The target is the Cyn operon transcriptional activator from Eubacteriales.

Target sequence: MTTRDMAYIVSIAEEQSITRAAAKMYMAQPALSQCVQKVEKELGVTIFHRQPNGVKLTAEGECFLEFAKKTLTEQKTMEKKLLDLQNSDRGVVQLGFTGMQAMYVLPYFLPQFKEKYPSIDIVMTEATSEDIEEKLIKGEVEVGIVHPPLLREELEYFEINHDEMVIVPRSNSRYHKMIYYRDDDPMPYLDVEFLRNEPLIVTQSWQRSRMVCEQIFDKMGFYPPIKQVSRNLSTLDALAQVDYGTVLLPSKQLSDALRRRGVYKIDPAYSVPYTFNVAVLKNAYLSSPAEKLVEFLKEIRGTF

Starting minibinder sequence: SMTEEMILFLQDIMKDLQFMLYKTEDAGPKDPKNKKIIKTLKEIMMPLRKEIFKLEKAFAEEEAEEAKANGN

Predicted starting complex, target first:
Amino acid sequence: MTTRDMAYIVSIAEEQSITRAAAKMYMAQPALSQCVQKVEKELGVTIFHRQPNGVKLTAEGECFLEFAKKTLTEQKTMEKKLLDLQNSDRGVVQLGFTGMQAMYVLPYFLPQFKEKYPSIDIVMTEATSEDIEEKLIKGEVEVGIVHPPLLREELEYFEINHDEMVIVPRSNSRYHKMIYYRDDDPMPYLDVEFLRNEPLIVTQSWQRSRMVCEQIFDKMGFYPPIKQVSRNLSTLDALAQVDYGTVLLPSKQLSDALRRRGVYKIDPAYSVPYTFNVAVLKNAYLSSPAEKLVEFLKEIRGTF
Amino acid sequence: SMTEEMILFLQDIMKDLQFMLYKTEDAGPKDPKNKKIIKTLKEIMMPLRKEIFKLEKAFAEEEAEEAKANGN
Repeated sequence: MTTRDMAYIVSIAEEQSITRAAAKMYMAQPALSQCVQKVEKELGVTIFHRQPNGVKLTAEGECFLEFAKKTLTEQKTMEKKLLDLQNSDRGVVQLGFTGMQAMYVLPYFLPQFKEKYPSIDIVMTEATSEDIEEKLIKGEVEVGIVHPPLLREELEYFEINHDEMVIVPRSNSRYHKMIYYRDDDPMPYLDVEFLRNEPLIVTQSWQRSRMVCEQIFDKMGFYPPIKQVSRNLSTLDALAQVDYGTVLLPSKQLSDALRRRGVYKIDPAYSVPYTFNVAVLKNAYLSSPAEKLVEFLKEIRGTF
Repeated sequence: SMTEEMILFLQDIMKDLQFMLYKTEDAGPKDPKNKKIIKTLKEIMMPLRKEIFKLEKAFAEEEAEEAKANGN
């Protein structure tokens, strides 16, 4: 019985189907079925019950699966430790980040990190916050920078900067009488009543930027109409530049063109933070390069 | 009117100062050099905001008086 056999059985249990697991692993179903039968004969137990639509674990199968998962995890940990023993001041770390972070945040810290650790290479994976979190859980990236909501109990999160949504109104909308200032802030605010009937360009409903906007709307007590949905905040910025519609954008992650035209803060009564958070898999061994990156990101907290 | 032109002119200056405040904060608000720049910008912007408000109020009063004089 090998660790490869353990991985096959874990995949079958996850899919609840030998046929689906074989397809996912690019194997012939009879070959995978023979691997299961071999392990069952070696252990003298039945791991799976046949069902009309797949398989289900036996009690003995649950026992084996617990062992198999622990063994596979320990194997990955040993492999990381062996790489770290070979050279702790060099290596590769997989970093997940968002497209807006790539434009407005990575140029700030990547050169500084590379100067401090010239022998560590960062492999860059651009994705949405939710996709980054899935990649962390699957082990496809070791370090991510994500935005709230921070809902994955499998992950640890460390806030490294604040951000907030600002309103970028269409230049030809009637917002000027709704601008106001607070006593302690030289930056302008826009009365949220402006949004009540203002068609917005928004991101997809599953994106963190959209979820934060929806939390703002919940606090306001009304929901602006939606003119257009787009996947990328950079598209919202570009469309706002040509007055296609009003948008909400993170104040640290928007173009100079929009800042020069005028952006407006949301009253603290309705504002919801759009923080930058370093995320790593909880209870997993962090490789030496990844540990150094995490510590570096903590050191630059609030400096950008 | 010259009052209105002055209001528009000062509002444009305020936008430039607001942009510079954004850029300075992006460069690192905890850096001591940048902290001094932020303080200076706010010391300029807060009085300017008050003067714009006074001019806006004066302009609104001028329009109301002209409407009364014209028999409205």

All structures and binding outcomes described here are computational predictions, and none comes from an assay.

The first candidate has tyrosine in place of Gln18, in the binder's first helix, and is predicted to bind less well than the starting design, which serves as the template. Gln18 hydrogen-bonds to the target's Tyr181 and Pro186 backbone and rests against Met187 and Pro188. With tyrosine, no reliable binding arrangement emerges, suggesting that the ring is too large for this site.

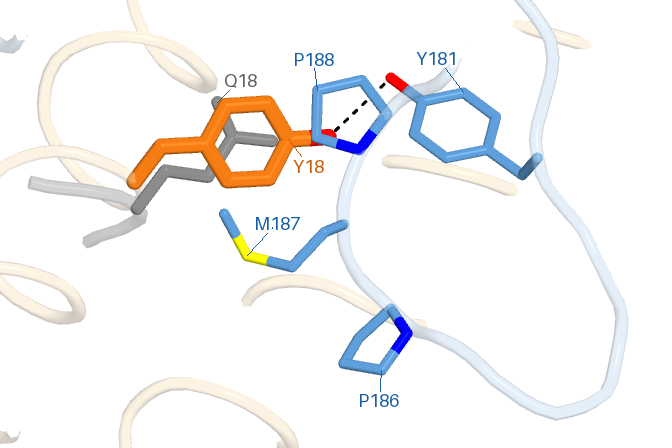
Tyrosine (orange) in place of binder Gln18 (gray), with target Tyr181, Pro186, Met187 and Pro188 in blue. Dashes in these pictures mark polar contacts in a single prediction; the text goes by what most predictions agree on, which may be fewer bonds.

With leucine in place of Pro29, in the binder's loop, the candidate roughly matches the template in predicted binding. Proline only grazes target residues Gly302, Thr303 and Phe304. Leucine lies against Thr303 and forms a backbone-to-backbone hydrogen bond with it, and binder Lys30 also reaches Thr303. These additions bring no evident benefit, and proline stays.

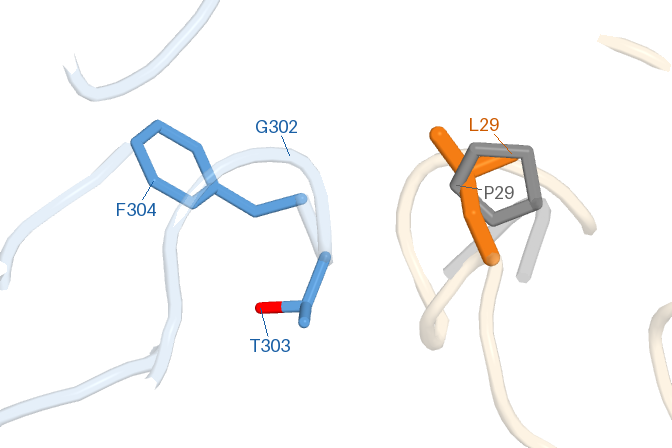
Leucine in place of binder Pro29, with target Gly302, Thr303 and Phe304.

As a variant of the template, the candidate with valine in place of Gln18 is a stronger predicted binder. Valine gives up the glutamine's hydrogen bonds but keeps its contact with target Met187 and Pro188, whose nonpolar side chains probably suit a compact hydrophobic partner. Along the same helix, binder Leu8 now meets target His176, binder Gln11 hydrogen-bonds to that histidine's backbone, and binder Met14 meets target Tyr181. This candidate becomes the template.

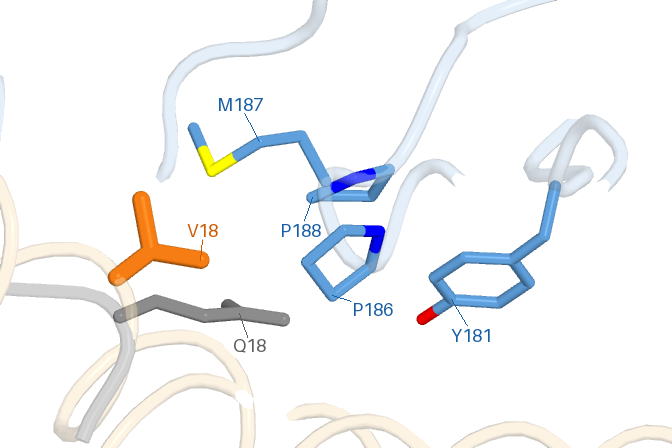
Valine in place of binder Gln18, with target Tyr181, Pro186, Met187 and Pro188.

Modeled next are tryptophan in place of Phe19 and alanine in place of Tyr22, and together they appear to impair binding severely. In the template's first helix, Phe19 lies across target Asp256, Arg259 and Arg260, while Tyr22 touches target Met187, Ser251, Arg259 and Val263. The candidate cannot be placed on the target with confidence. Crowding by tryptophan, loss of the tyrosine ring or both could be responsible.

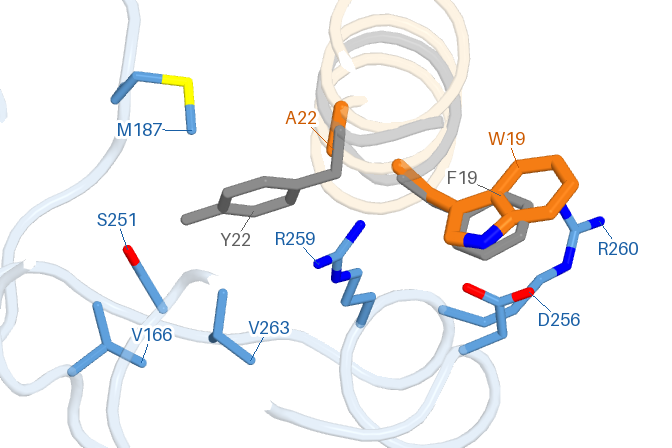
Tryptophan and alanine in place of binder Phe19 and Tyr22, with target Val166, Met187, Ser251, Asp256, Arg259, Arg260 and Val263.

With leucine in place of Glu4 and valine in place of Phe19, both in the first helix, predicted binding falls far below the template's. Glu4 ordinarily hydrogen-bonds to target His176, which a leucine side chain cannot do, and valine offers less surface than phenylalanine to the target helix bearing Arg259. No dependable complex is obtained, and the two effects cannot be separated.

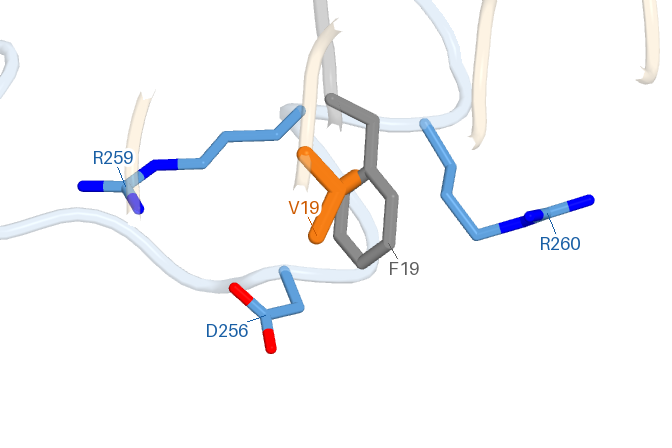
Valine in place of binder Phe19, with target Asp256, Arg259 and Arg260.

The variant with tyrosine in place of Gln11 and histidine in place of Gly28 is expected to be a much weaker binder than the template. Gln11, in the first helix, bonds to the backbone of target His176 and contacts both that residue and Ile179. Gly28, in the loop, only brushes target Thr303. The candidate's position on the target is uncertain, so its contacts cannot show which change does the harm.

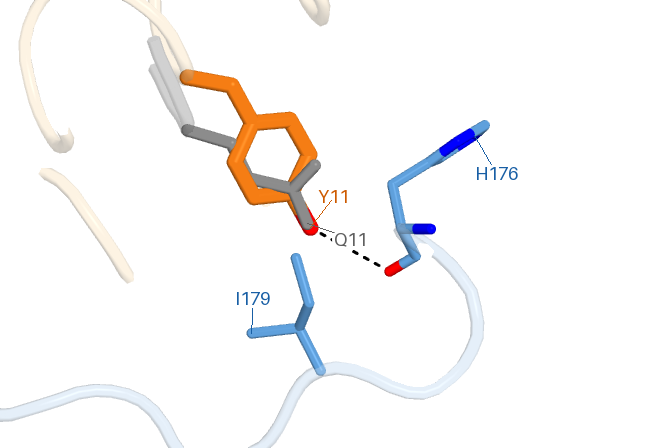
Tyrosine in place of binder Gln11, with target His176 and Ile179.

What is modeled in this case is isoleucine in place of Val18, and it appears to impair binding. Isoleucine still meets target Met187 and Pro188. Elsewhere, binder Tyr22 loses target Ser251, while binder Lys30 gains target Thr303. The extra carbon may shift the helix at a site with little spare room, and valine is retained.

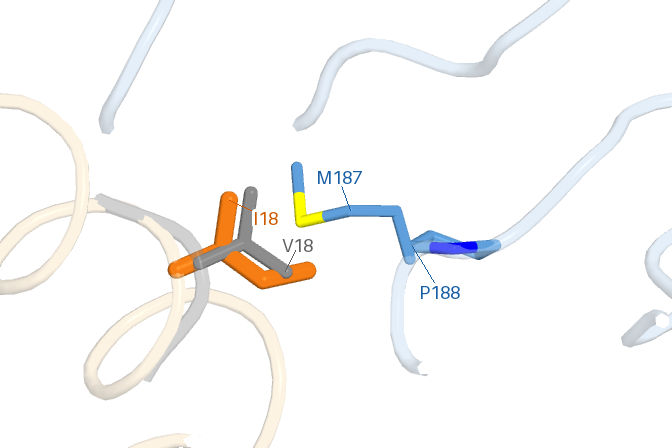
Isoleucine in place of binder Val18, with target Met187 and Pro188.

With tyrosine in place of Gln11 as its only change, the candidate is predicted to underperform the template. Tyrosine preserves the contact with target His176 and Ile179 but lacks the hydrogen bond to the His176 backbone, a plausible cause of the decline. The loss is smaller than when histidine also replaces Gly28, suggesting that the loop change adds to the damage in that pair.

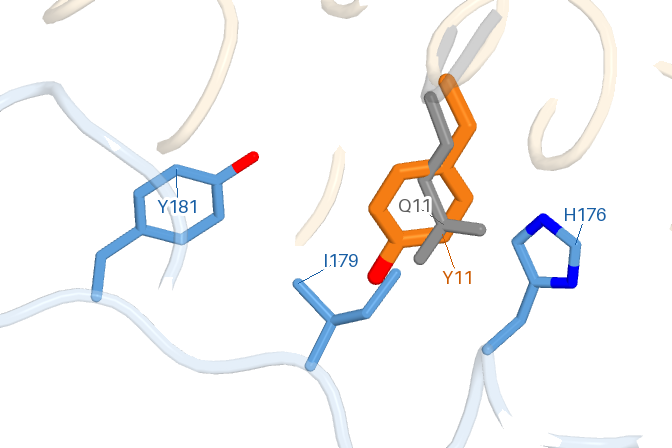
Tyrosine in place of binder Gln11, with target His176, Ile179 and Tyr181.

As a variant of the template, the candidate with tyrosine in place of Arg49, in the second helix, is a weaker predicted binder. Arginine leans on target Tyr181 and hydrogen-bonds to the target backbone at Arg182 and Asp185. Tyrosine keeps only the Tyr181 contact, and binder Tyr22 parts from target Ser251. A rigid ring may fit poorly here while offering nothing to replace the lost bonds.

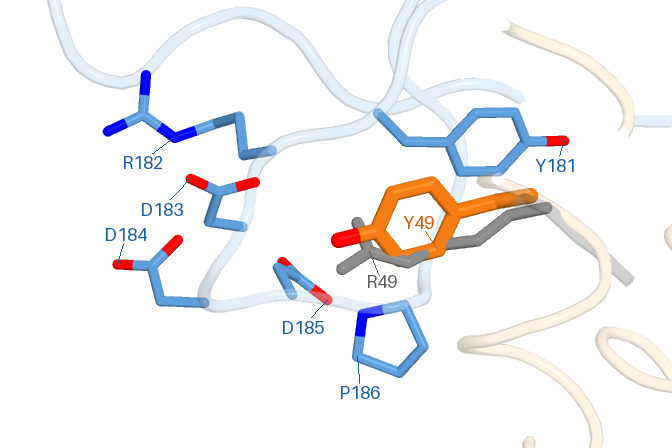
Tyrosine in place of binder Arg49, with target Tyr181 through Pro186.

Modeled here is aspartate in place of Phe19, and it appears to weaken binding greatly. No credible complex remains. The likely reason is that aspartate removes the broad ring covering target Asp256, Arg259 and Arg260 and brings a negative charge near Asp256. The neighboring arginines are apparently not enough to make this a good site for an acid.

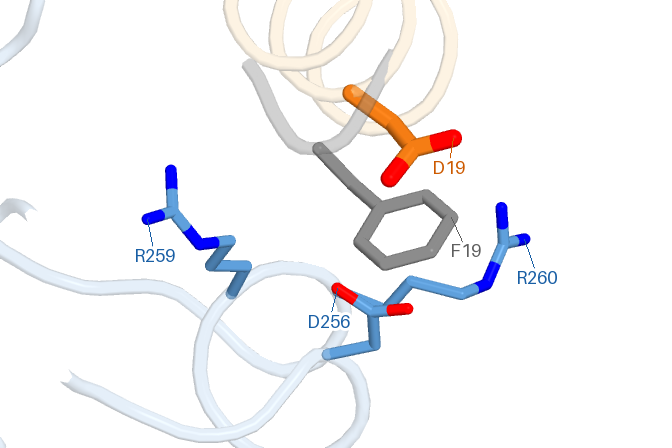
Aspartate in place of binder Phe19, with target Asp256, Arg259 and Arg260.

With leucine in place of Pro29, now alongside Val18, the candidate stands about level with the template in the predictions. Proline already contacts target Thr303 here. Leucine adds a backbone-to-backbone hydrogen bond to it, and binder Lys30 reaches target Ile300 and Thr303. Extra contact near the end of the target chain again seems to count for little, and the change is not kept.

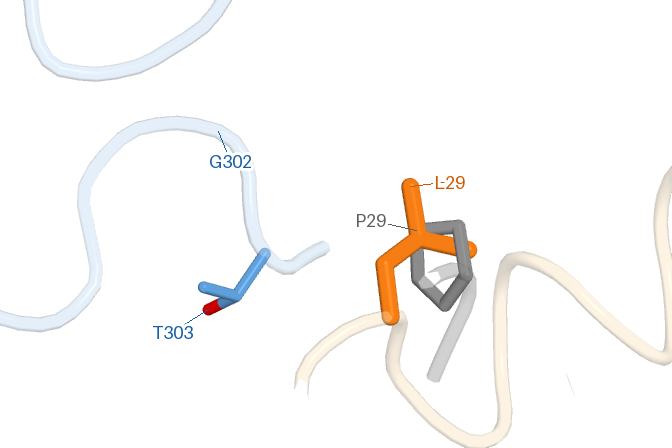
Leucine in place of binder Pro29, with target Gly302 and Thr303.

The variant with glutamine in place of Phe53, in the second helix, is predicted to be a far stronger binder than the template. Phenylalanine makes no consistent contact with the target, whereas glutamine settles against target Tyr181, and binder Met14 gains contact with target Pro188. A slimmer, flexible, polar side chain probably fits better beside Tyr181 and its backbone. This candidate is the new template.

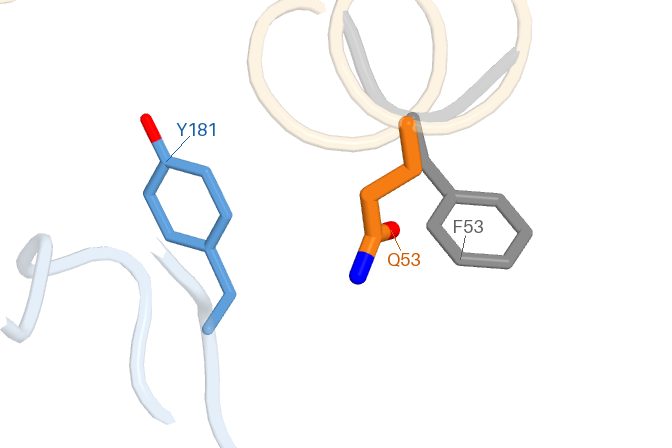
Glutamine in place of binder Phe53, with target Tyr181.

The next model combines alanine in place of Arg49 with glutamine in place of Glu56, both in the second helix, and the pair appears to enhance binding. Alanine still touches target Tyr181 but forfeits arginine's hydrogen bonds, which in this template reach the backbone of target Arg182, Asp183 and Asp185. Binder Lys15 also loses its bond to target Tyr175. Where Glu56 only skims target His176 and Ile179, however, Gln56 hydrogen-bonds to the Ile179 backbone, perhaps because an amide can donate a hydrogen bond and a carboxylate cannot. Neither change can be credited alone, and both pass into the template.

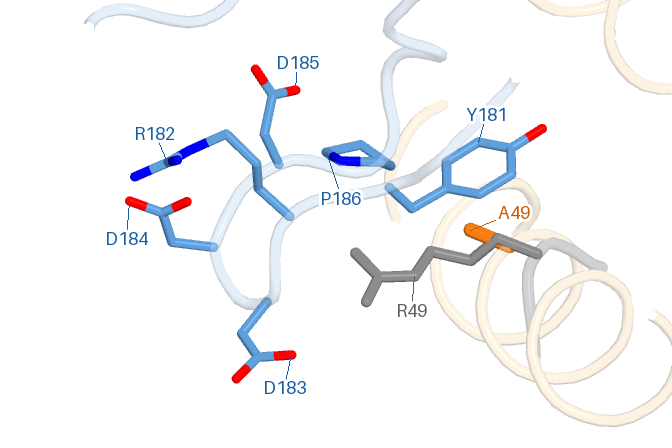
Alanine in place of binder Arg49, with target Tyr181 through Pro186.

With tyrosine in place of Ala49 and phenylalanine in place of Gln53, the candidate ranks far below the template in computed binding. Tyr49 contacts target Pro186 as well as Tyr181. Gln53, however, both rests on Tyr181 and bonds to its backbone, and Phe53 has no lasting contact at all. Binder Met14 and Met46 also lose target Pro188 and Pro186, respectively. The earlier single changes suggest that both rings contribute to the loss.

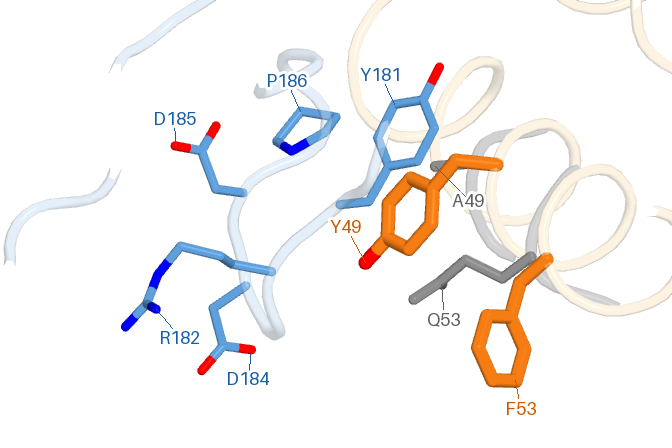
Tyrosine and phenylalanine in place of binder Ala49 and Gln53, with target Tyr181, Arg182, Asp184, Asp185 and Pro186.

As a variant of the template, the candidate with glutamine in place of Asp26, in the first helix, is predicted to bind about equally well. The salt bridge to target Arg259 becomes a hydrogen bond, so a neutral polar partner seems sufficient there. The template keeps aspartate.

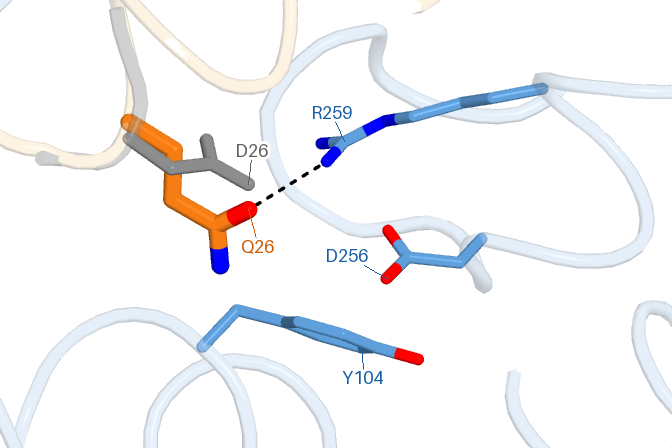
Glutamine in place of binder Asp26, with target Tyr104, Asp256 and Arg259.

The best design overall has valine in place of Gln18, alanine in place of Arg49, and glutamine in place of both Phe53 and Glu56. It is predicted to bind far better than the starting design, and its interface is modeled with confidence.

Final sequence: SMTEEMILFLQDIMKDLVFMLYKTEDAGPKDPKNKKIIKTLKEIMMPLAKEIQKLQKAFAEEEAEEAKANGN

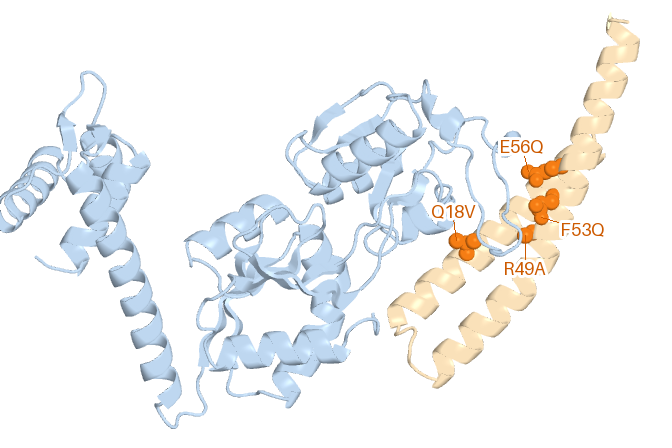
The final complex, with the target in pale blue, the binder in pale orange and the side chains that differ from the start as orange spheres.

On the binder's first helix, the predictions favor a compact hydrophobic residue at position 18, against target Met187 and Pro188, where valine does better than glutamine, isoleucine or tyrosine. They also favor keeping Gln11 for the backbone of target His176 and Phe19 across target Asp256, Arg259 and Arg260. Every candidate lacking Phe19 fares much worse, although only aspartate is tested alone. Binder Tyr22 spans target Met187 and Arg259 and seems worth keeping, but its contribution is not isolated. At position 26, either aspartate or glutamine can partner target Arg259.

On the second helix, Lys42, Met45 and Met46 meet target Pro186 but are never varied. The clearest predicted preference is for glutamine over phenylalanine at position 53, beside target Tyr181. Alanine at 49 is favored in combination with glutamine at 56, which bonds to the backbone of target Ile179. The predictions argue against the aromatic replacements tried at binder positions 11, 18, 49 and 53 and against aspartate at 19, and they show no clear reward for extra loop contact with target Thr303.